# Mutating a nanobody against a DUF2344 protein

The target was a DUF2344 domain-containing protein, or possibly one domain of it, from unclassified Candidatus Omnitrophota. Its site comprised several strands with adjoining loops and a helical surface, which the starting nanobody approached with CDR3, CDR2 and part of its framework. All structures and effects on binding were computed; nothing was measured.

Target sequence: MKLEVVFCKKGRLRYISHLDIVRLFQRAVRRSGVNVTLSQGFTPHYKIGFSNALKLGVESEGENSIFSIDGWIGQEEFKKRINEKLPEGVKIISCKKRF

Starting nanobody: QVQLQESGGGLVQAGGSLRLSCAASGSTISNYQVGWYRQAPGKQRELVAHSKSAGNTKYADSVKGRFTISRDNAKNTVYLQMNSLKPEDTAVYYCNAEPDESQPVWRFYWGQGTQVTVSS

Numbering runs sequentially along each chain, without an antibody scheme. All mutations were in the nanobody, and each design was built from and compared with the best design so far.

## 1. Position 107

Consider arginine 107 to tyrosine, in CDR3. The arginine hydrogen-bonded to target His18 and lay against target Asn52. The mutation was predicted to hurt binding and was dropped. No reliable pose emerged, so the lost hydrogen bond was only a possible cause.

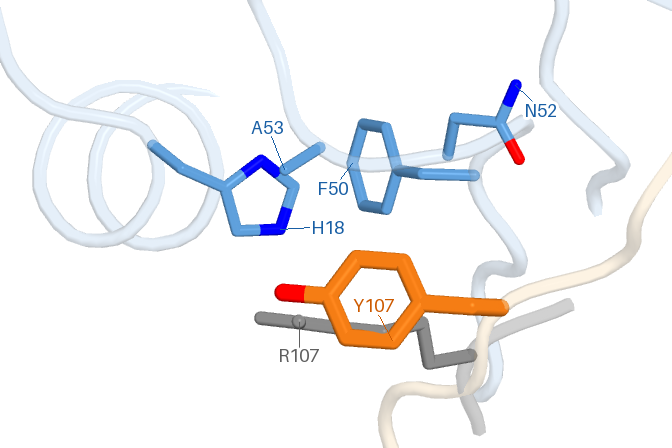
Arginine 107 to tyrosine near target His18, Phe50 and Asn52, with the old side chain gray, the new one orange and target residues blue. These views use one predicted model apiece and draw its polar contacts as dashes; only those that persist from model to model count as bonds in the text.

## 2. Positions 98, 107 and 109

Arginine 107 to tyrosine was joined in CDR3 by glutamate 98 to tyrosine and tyrosine 109 to asparagine. Glu98 had formed salt bridges with target Lys2 and Arg98, while Tyr109 rested on target Asn52. The predicted call was no difference, and the starting design stayed. Tyr98 met target Ile66, Tyr107 met target His18, Val22 and Phe50, and Asn109 only grazed target Asn52. New packing may have offset lost polar contacts.

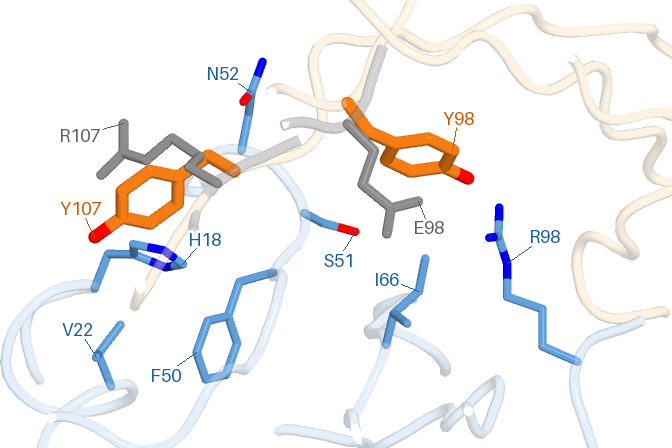
Arginine 107 to tyrosine and glutamate 98 to tyrosine, with target His18, Phe50, Ile66 and Arg98.

## 3. Position 109

Tyrosine 109 to glycine removed the ring lying on target Asn52. Grafting it onto the best design so far greatly loosened the predicted grip, and it was discarded. The pose was uncertain; glycine may have left the end of CDR3 too flexible.

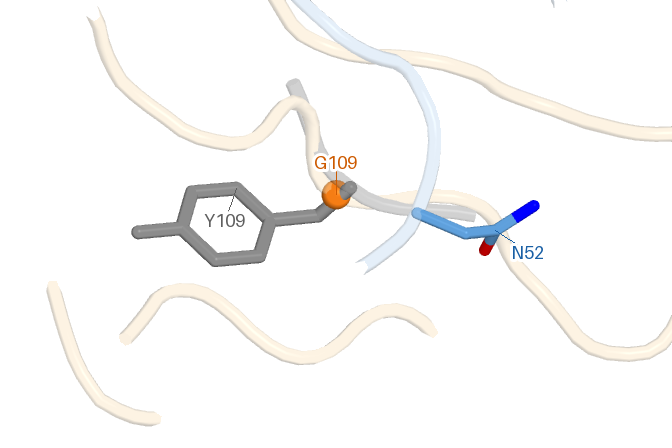
Tyrosine 109 to glycine beside target Asn52.

## 4. Positions 59, 98 and 108

Next came tyrosine 59 to phenylalanine, glutamate 98 to alanine and phenylalanine 108 to tyrosine. Tyr59, in CDR2, brushed target Phe99, and Glu98 held its salt bridges. Phe108, in CDR3, covered target Gly49 to Ser51 and Asn64 to Ile66. The set was predicted to hurt binding and was rejected. Without a dependable pose, the lost charge and added hydroxyl both remained suspects.

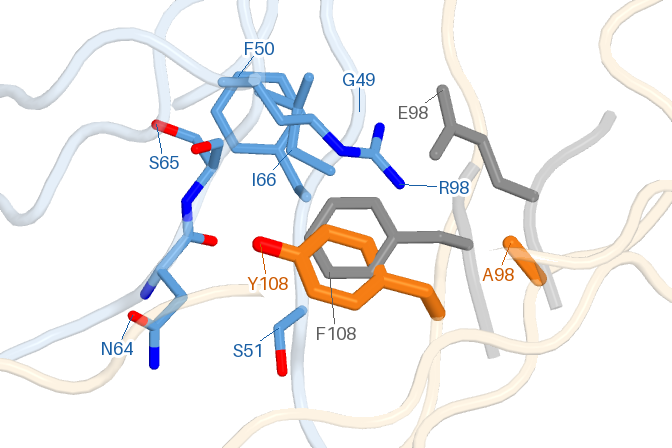
Phenylalanine 108 to tyrosine and glutamate 98 to alanine, with target Gly49, Ile66 and Arg98.

## 5. Positions 59, 100 and 101

Tyrosine 59 to phenylalanine returned with aspartate 100 to tryptophan and glutamate 101 to leucine in CDR3. Asp100 had no stable partner, whereas Glu101 formed a salt bridge with target Lys2 and a backbone hydrogen bond to target Lys47. The computed call was no difference, so nothing was retained. Phe59 still brushed target Phe99, and neither Trp100 nor Leu101 settled on the target. The Glu101 contacts therefore seemed dispensable.

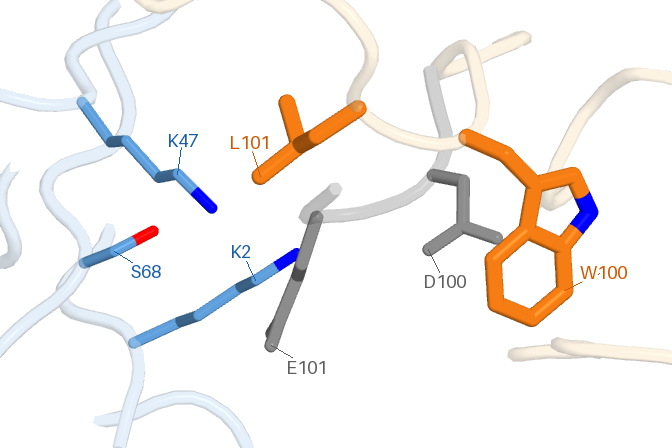
Glutamate 101 to leucine and aspartate 100 to tryptophan, with target Lys2, Lys47 and Ser68.

## 6. Position 104

Proline 104 to glycine replaced a CDR3 residue that scarcely reached target Ser39. Grafting it in improved the predicted grip, making this the best design so far. Gly104 formed a main-chain hydrogen bond with target Ile48, while Glu101 lost its contacts. Glycine offers the amide hydrogen and flexibility that proline lacks, which probably let the loop pair with the target strand.

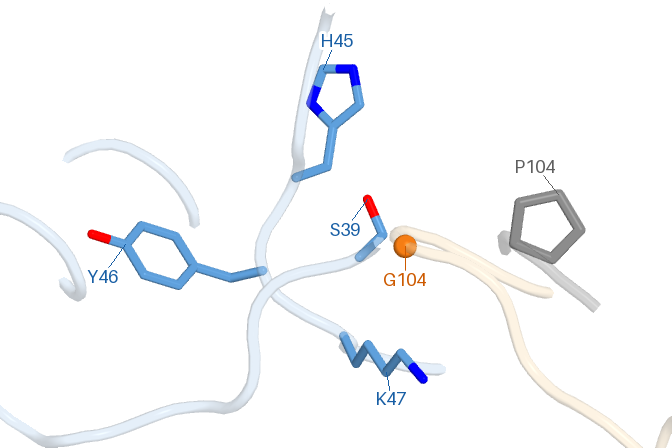
Proline 104 to glycine near target Ser39, His45 and Lys47, with the old binder laid onto the new pose.

## 7. Position 107

Consider arginine 107 to glutamate. The arginine now lay against target His18 and Phe50 and hydrogen-bonded to the backbone of target Phe50 and Ser51. The mutation was expected to hurt binding and was dropped. Glu107 packed only against target Asn52, plausibly because a shorter, acidic side chain could not donate hydrogen bonds to backbone carbonyls.

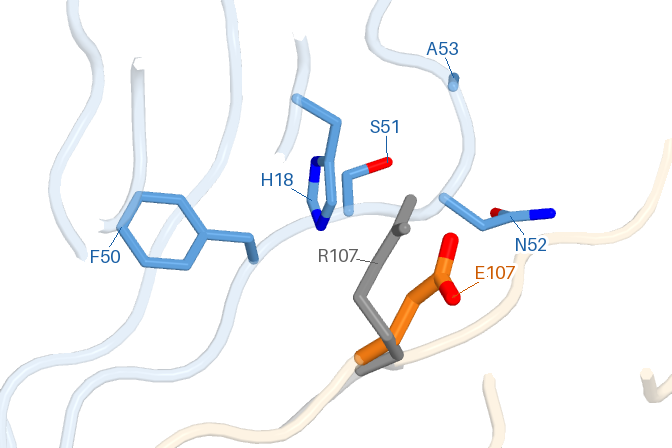
Arginine 107 to glutamate, with target His18, Phe50, Ser51 and Asn52.

## 8. Positions 96 and 102

Asparagine 96 to threonine and serine 102 to arginine were paired in CDR3. Asn96 had no lasting target contact, and Ser102 grazed target Lys47. The predicted call was better, and both were carried forward. Neither new side chain engaged the target steadily. Instead, framework Tyr37 hydrogen-bonded to target Arg98, and framework Arg45 and Trp110 reached target Asn64, while Phe108 lost some packing. The benefit appeared indirect and could not be assigned to either mutation.

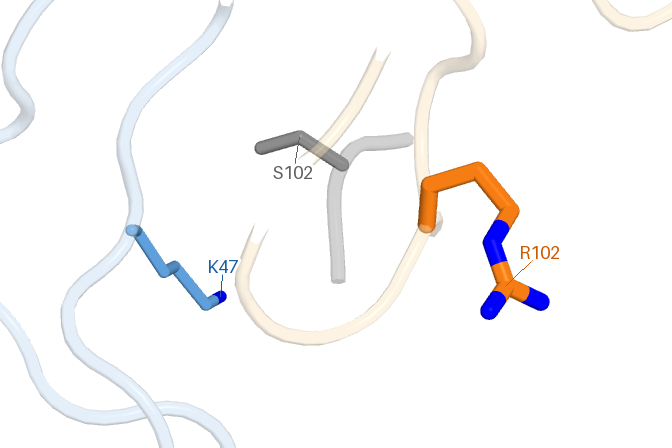
Serine 102 to arginine near target Lys47.

## 9. Position 107

Arginine 107 to tyrosine was tested in this background, where the arginine hydrogen-bonded to target His18 and the backbone of target Ser51. Grafting it in loosened the predicted grip, so arginine stayed. Tyr107 lay against target Phe50 alone, and Arg45 lost its hydrogen bond to target Asn64. Packing regained by Phe108 apparently did not compensate.

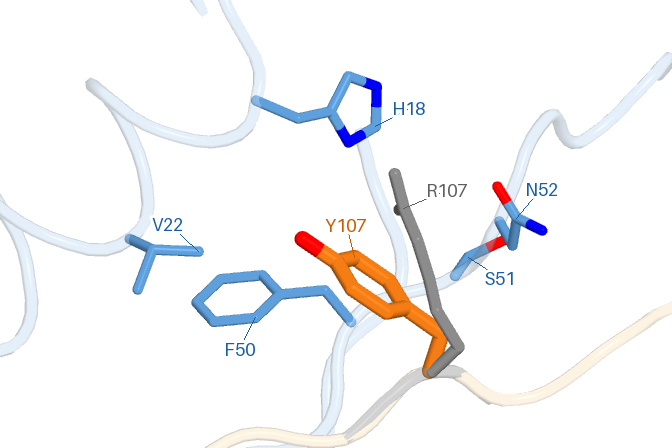
Arginine 107 to tyrosine, with target His18, Phe50, Ser51 and Asn52.

## 10. Positions 50 and 106

Take histidine 50 to glutamate with tryptophan 106 to methionine. His50, in CDR2, rested on target Phe99. Trp106, in CDR3, covered target Lys47 to Gly49 and Ile66, pairing its backbone with target Ile48 and Phe50. The pair was predicted to hurt binding severely and was rejected. No trustworthy pose was found; losing either ring could have been responsible.

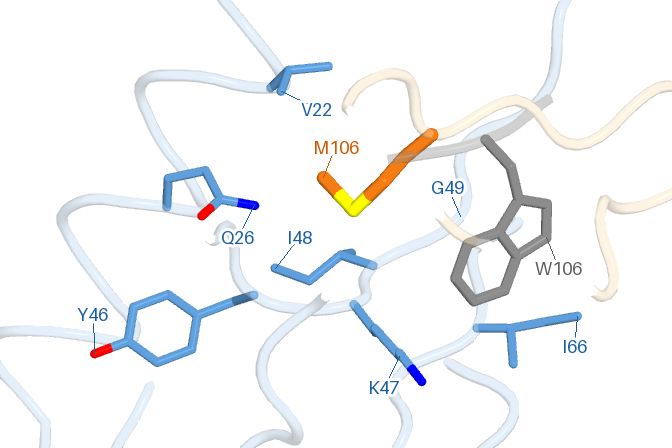
Tryptophan 106 to methionine, with target Lys47, Ile48, Gly49 and Ile66.

## 11. Positions 59 and 104

Tyrosine 59 to phenylalanine, at the fringe of target Phe99, accompanied glycine 104 to leucine, where the backbone paired with target Ile48. The computed call was far worse, and neither was kept. Phe59 behaved like the tyrosine, but Leu104 made a backbone hydrogen bond to target His45 instead, and Val105 left target Phe50. The added bulk may have displaced the loop.

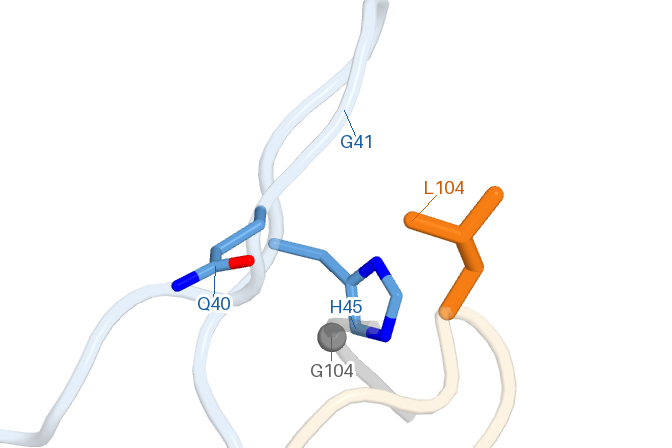
Glycine 104 to leucine near target Gln40, Gly41 and His45, with the old binder laid onto the new pose.

## 12. Position 104

Glycine 104 to leucine was then made alone, at the same link to target Ile48. Grafting it in greatly loosened the predicted grip, and glycine stayed. Leu104 found no steady partner, Val105 left target Phe50, and Trp106 lost its backbone pairing with target Ile48. Leucine was thus sufficient for a large loss, probably by disturbing its neighbors' alignment.

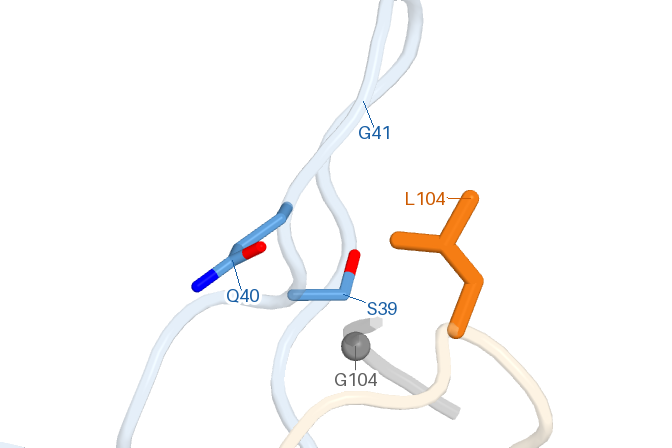
Glycine 104 to leucine near target Ser39, Gln40 and Gly41, with the old binder laid onto the new pose.

## 13. Positions 50 and 104

Consider histidine 50 to lysine with glycine 104 to lysine, at the contacts with target Phe99 and Ile48, respectively. Together they were expected to hurt binding severely and were discarded. The pose was unresolved, although the result fitted an intolerance of bulk at position 104.

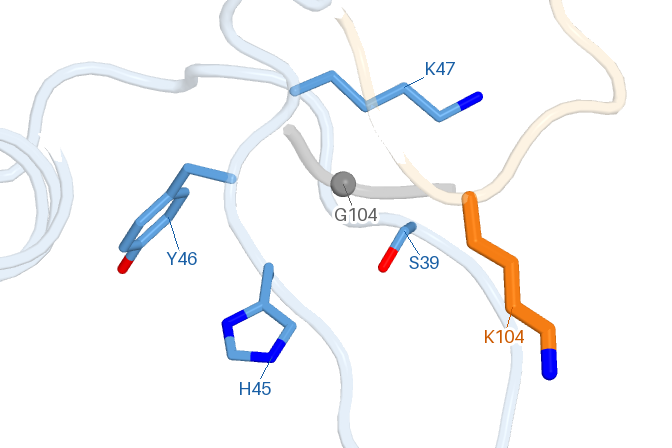
Glycine 104 to lysine near target Ser39, His45 and Lys47, with the variant laid onto the earlier design's pose.

## 14. Position 108

Phenylalanine 108 to glutamine replaced a residue that lay on target Ile66 and paired its backbone with target Phe50. The predicted call was far worse, so phenylalanine stayed. Gln108 kept the pairing but left target Ile66, while Gly104 lost target Ile48 and Arg107 lost its hydrogen bond to target His18. The nonpolar ring presumably helped seat the whole segment.

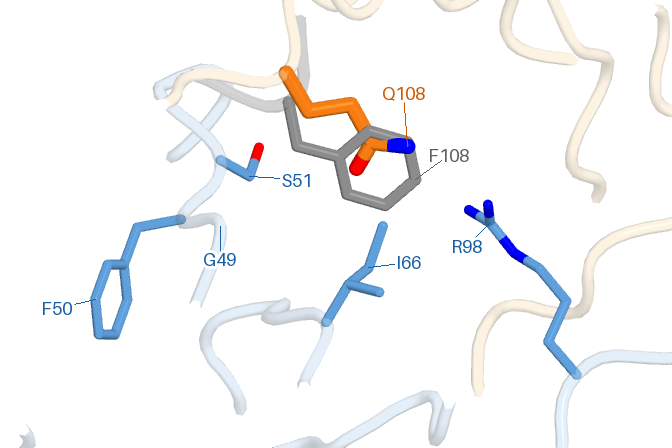
Phenylalanine 108 to glutamine, with target Gly49, Phe50 and Ile66.

## 15. Positions 104, 107 and 109

Glycine 104 to threonine, arginine 107 to proline and tyrosine 109 to asparagine altered the contacts with target Ile48, His18 and Asn52, respectively. Grafting them in greatly loosened the predicted grip, and all were dropped. Thr104 shifted to target Ser39 and His45, while Pro107 and Asn109 only skimmed the target. Branching and proline's rigidity may both have distorted the strand pairing.

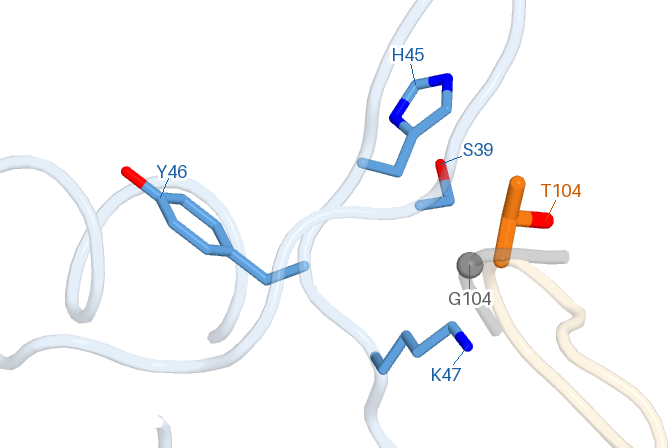
Glycine 104 to threonine, with target Ser39, His45, Tyr46 and Lys47.

## 16. Positions 103, 104 and 108

Take glutamine 103 to glutamate, glycine 104 to alanine and phenylalanine 108 to leucine. The original residues respectively grazed target Ser39, paired with target Ile48 and lay on target Ile66. The set was predicted to hurt binding severely and was rejected. Leu108 retained packing and backbone pairing, but Glu103 had no steady partner and Ala104 merely brushed target His45. Even a methyl group may have been excessive at 104, although alanine was not tested alone.

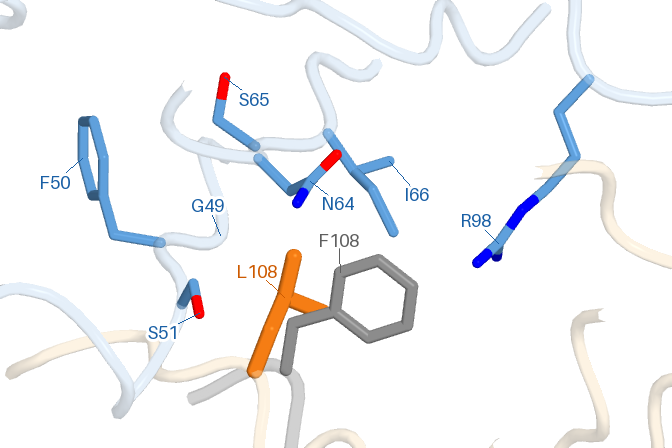
Phenylalanine 108 to leucine, with target Gly49, Phe50, Ser51 and Ile66.

## 17. Positions 59, 107 and 109

Tyrosine 59 to lysine, arginine 107 to tyrosine and tyrosine 109 to glutamate changed residues touching target Phe99 (lightly), His18 and Asn52, respectively. The computed call was better, and this became the best design so far. Lys59 remained peripheral, Tyr107 lay against target His18, Phe50 and Asn52, and Glu109 hydrogen-bonded to target Asn52, whose amide suits a carboxylate partner. His50 gained a hydrogen bond to the backbone of target Phe99, and Phe108 packed more broadly. Since Tyr107 alone had been unfavorable, the gain apparently required one or both of its companions.

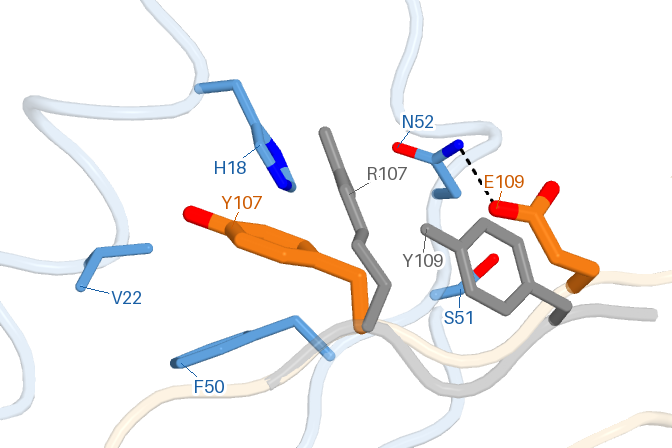
Arginine 107 to tyrosine and tyrosine 109 to glutamate, with target His18, Phe50 and Asn52.

## 18. Positions 107 and 108

Tyrosine 107 to phenylalanine and phenylalanine 108 to valine trimmed the residues covering target His18, Gly49 to Asn52, and Asn64 to Ile66. Grafting them in greatly loosened the predicted grip, and neither was kept. Phe107 touched only target His18. Val108 kept its backbone pairing but packed only against target Gly49 and Ile66, while Gly104 and Trp106 came away from target Ile48. Reduced coverage at 108 was a plausible cause, though not an isolated one.

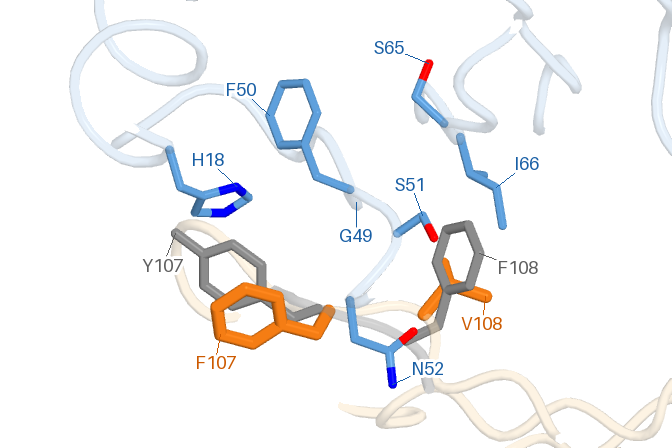
Phenylalanine 108 to valine and tyrosine 107 to phenylalanine, with target His18, Gly49, Phe50 and Ile66.

## The final design and the target's preferences

Design 17 was the best overall, with a confidently modelled interface and far better predicted binding than the start. It carried Lys59, Thr96, Arg102, Gly104, Tyr107 and Glu109.

Final sequence: QVQLQESGGGLVQAGGSLRLSCAASGSTISNYQVGWYRQAPGKQRELVAHSKSAGNTKKADSVKGRFTISRDNAKNTVYLQMNSLKPEDTAVYYCTAEPDERQGVWYFEWGQGTQVTVSS

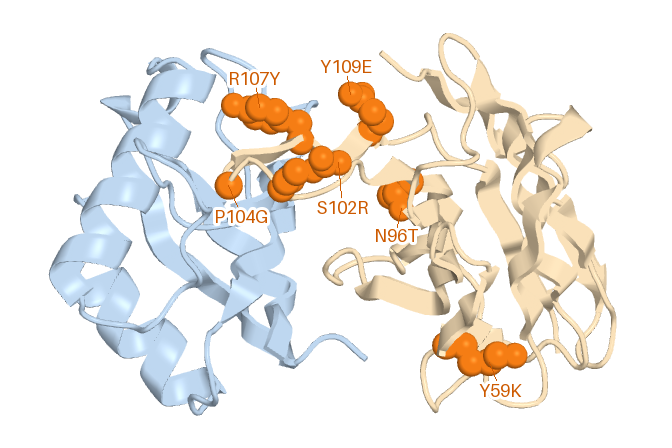
The final complex, with the target pale blue, the binder pale orange and side chains differing from the start as orange spheres.

The predictions favored a CDR3 that paired like a strand with target Ile48, Phe50 and Asn52, through the backbones of Gly104, Trp106 and Phe108. Position 104 was best left without a side chain, and position 108 with phenylalanine spanning the target strands around Gly49 and Ile66. Val105 added nonpolar packing near target Val22 and Phe50. Beside target His18 and Asn52, arginine was preferred at 107 when that position changed alone, but tyrosine was favored in the company of Glu109 and Lys59.

Outside this segment, nanobody Leu47, His50, Lys58 and Ala60 surrounded target Phe99, while nanobody Tyr37, Arg45 and Glu98 supplied polar contacts to target Glu4, Asn64 and Arg98. The predictions argued against proline or bulk at 104, a polar or small residue at 108, glutamate at 107, glycine at 109, and replacing His50 and Trp106 together.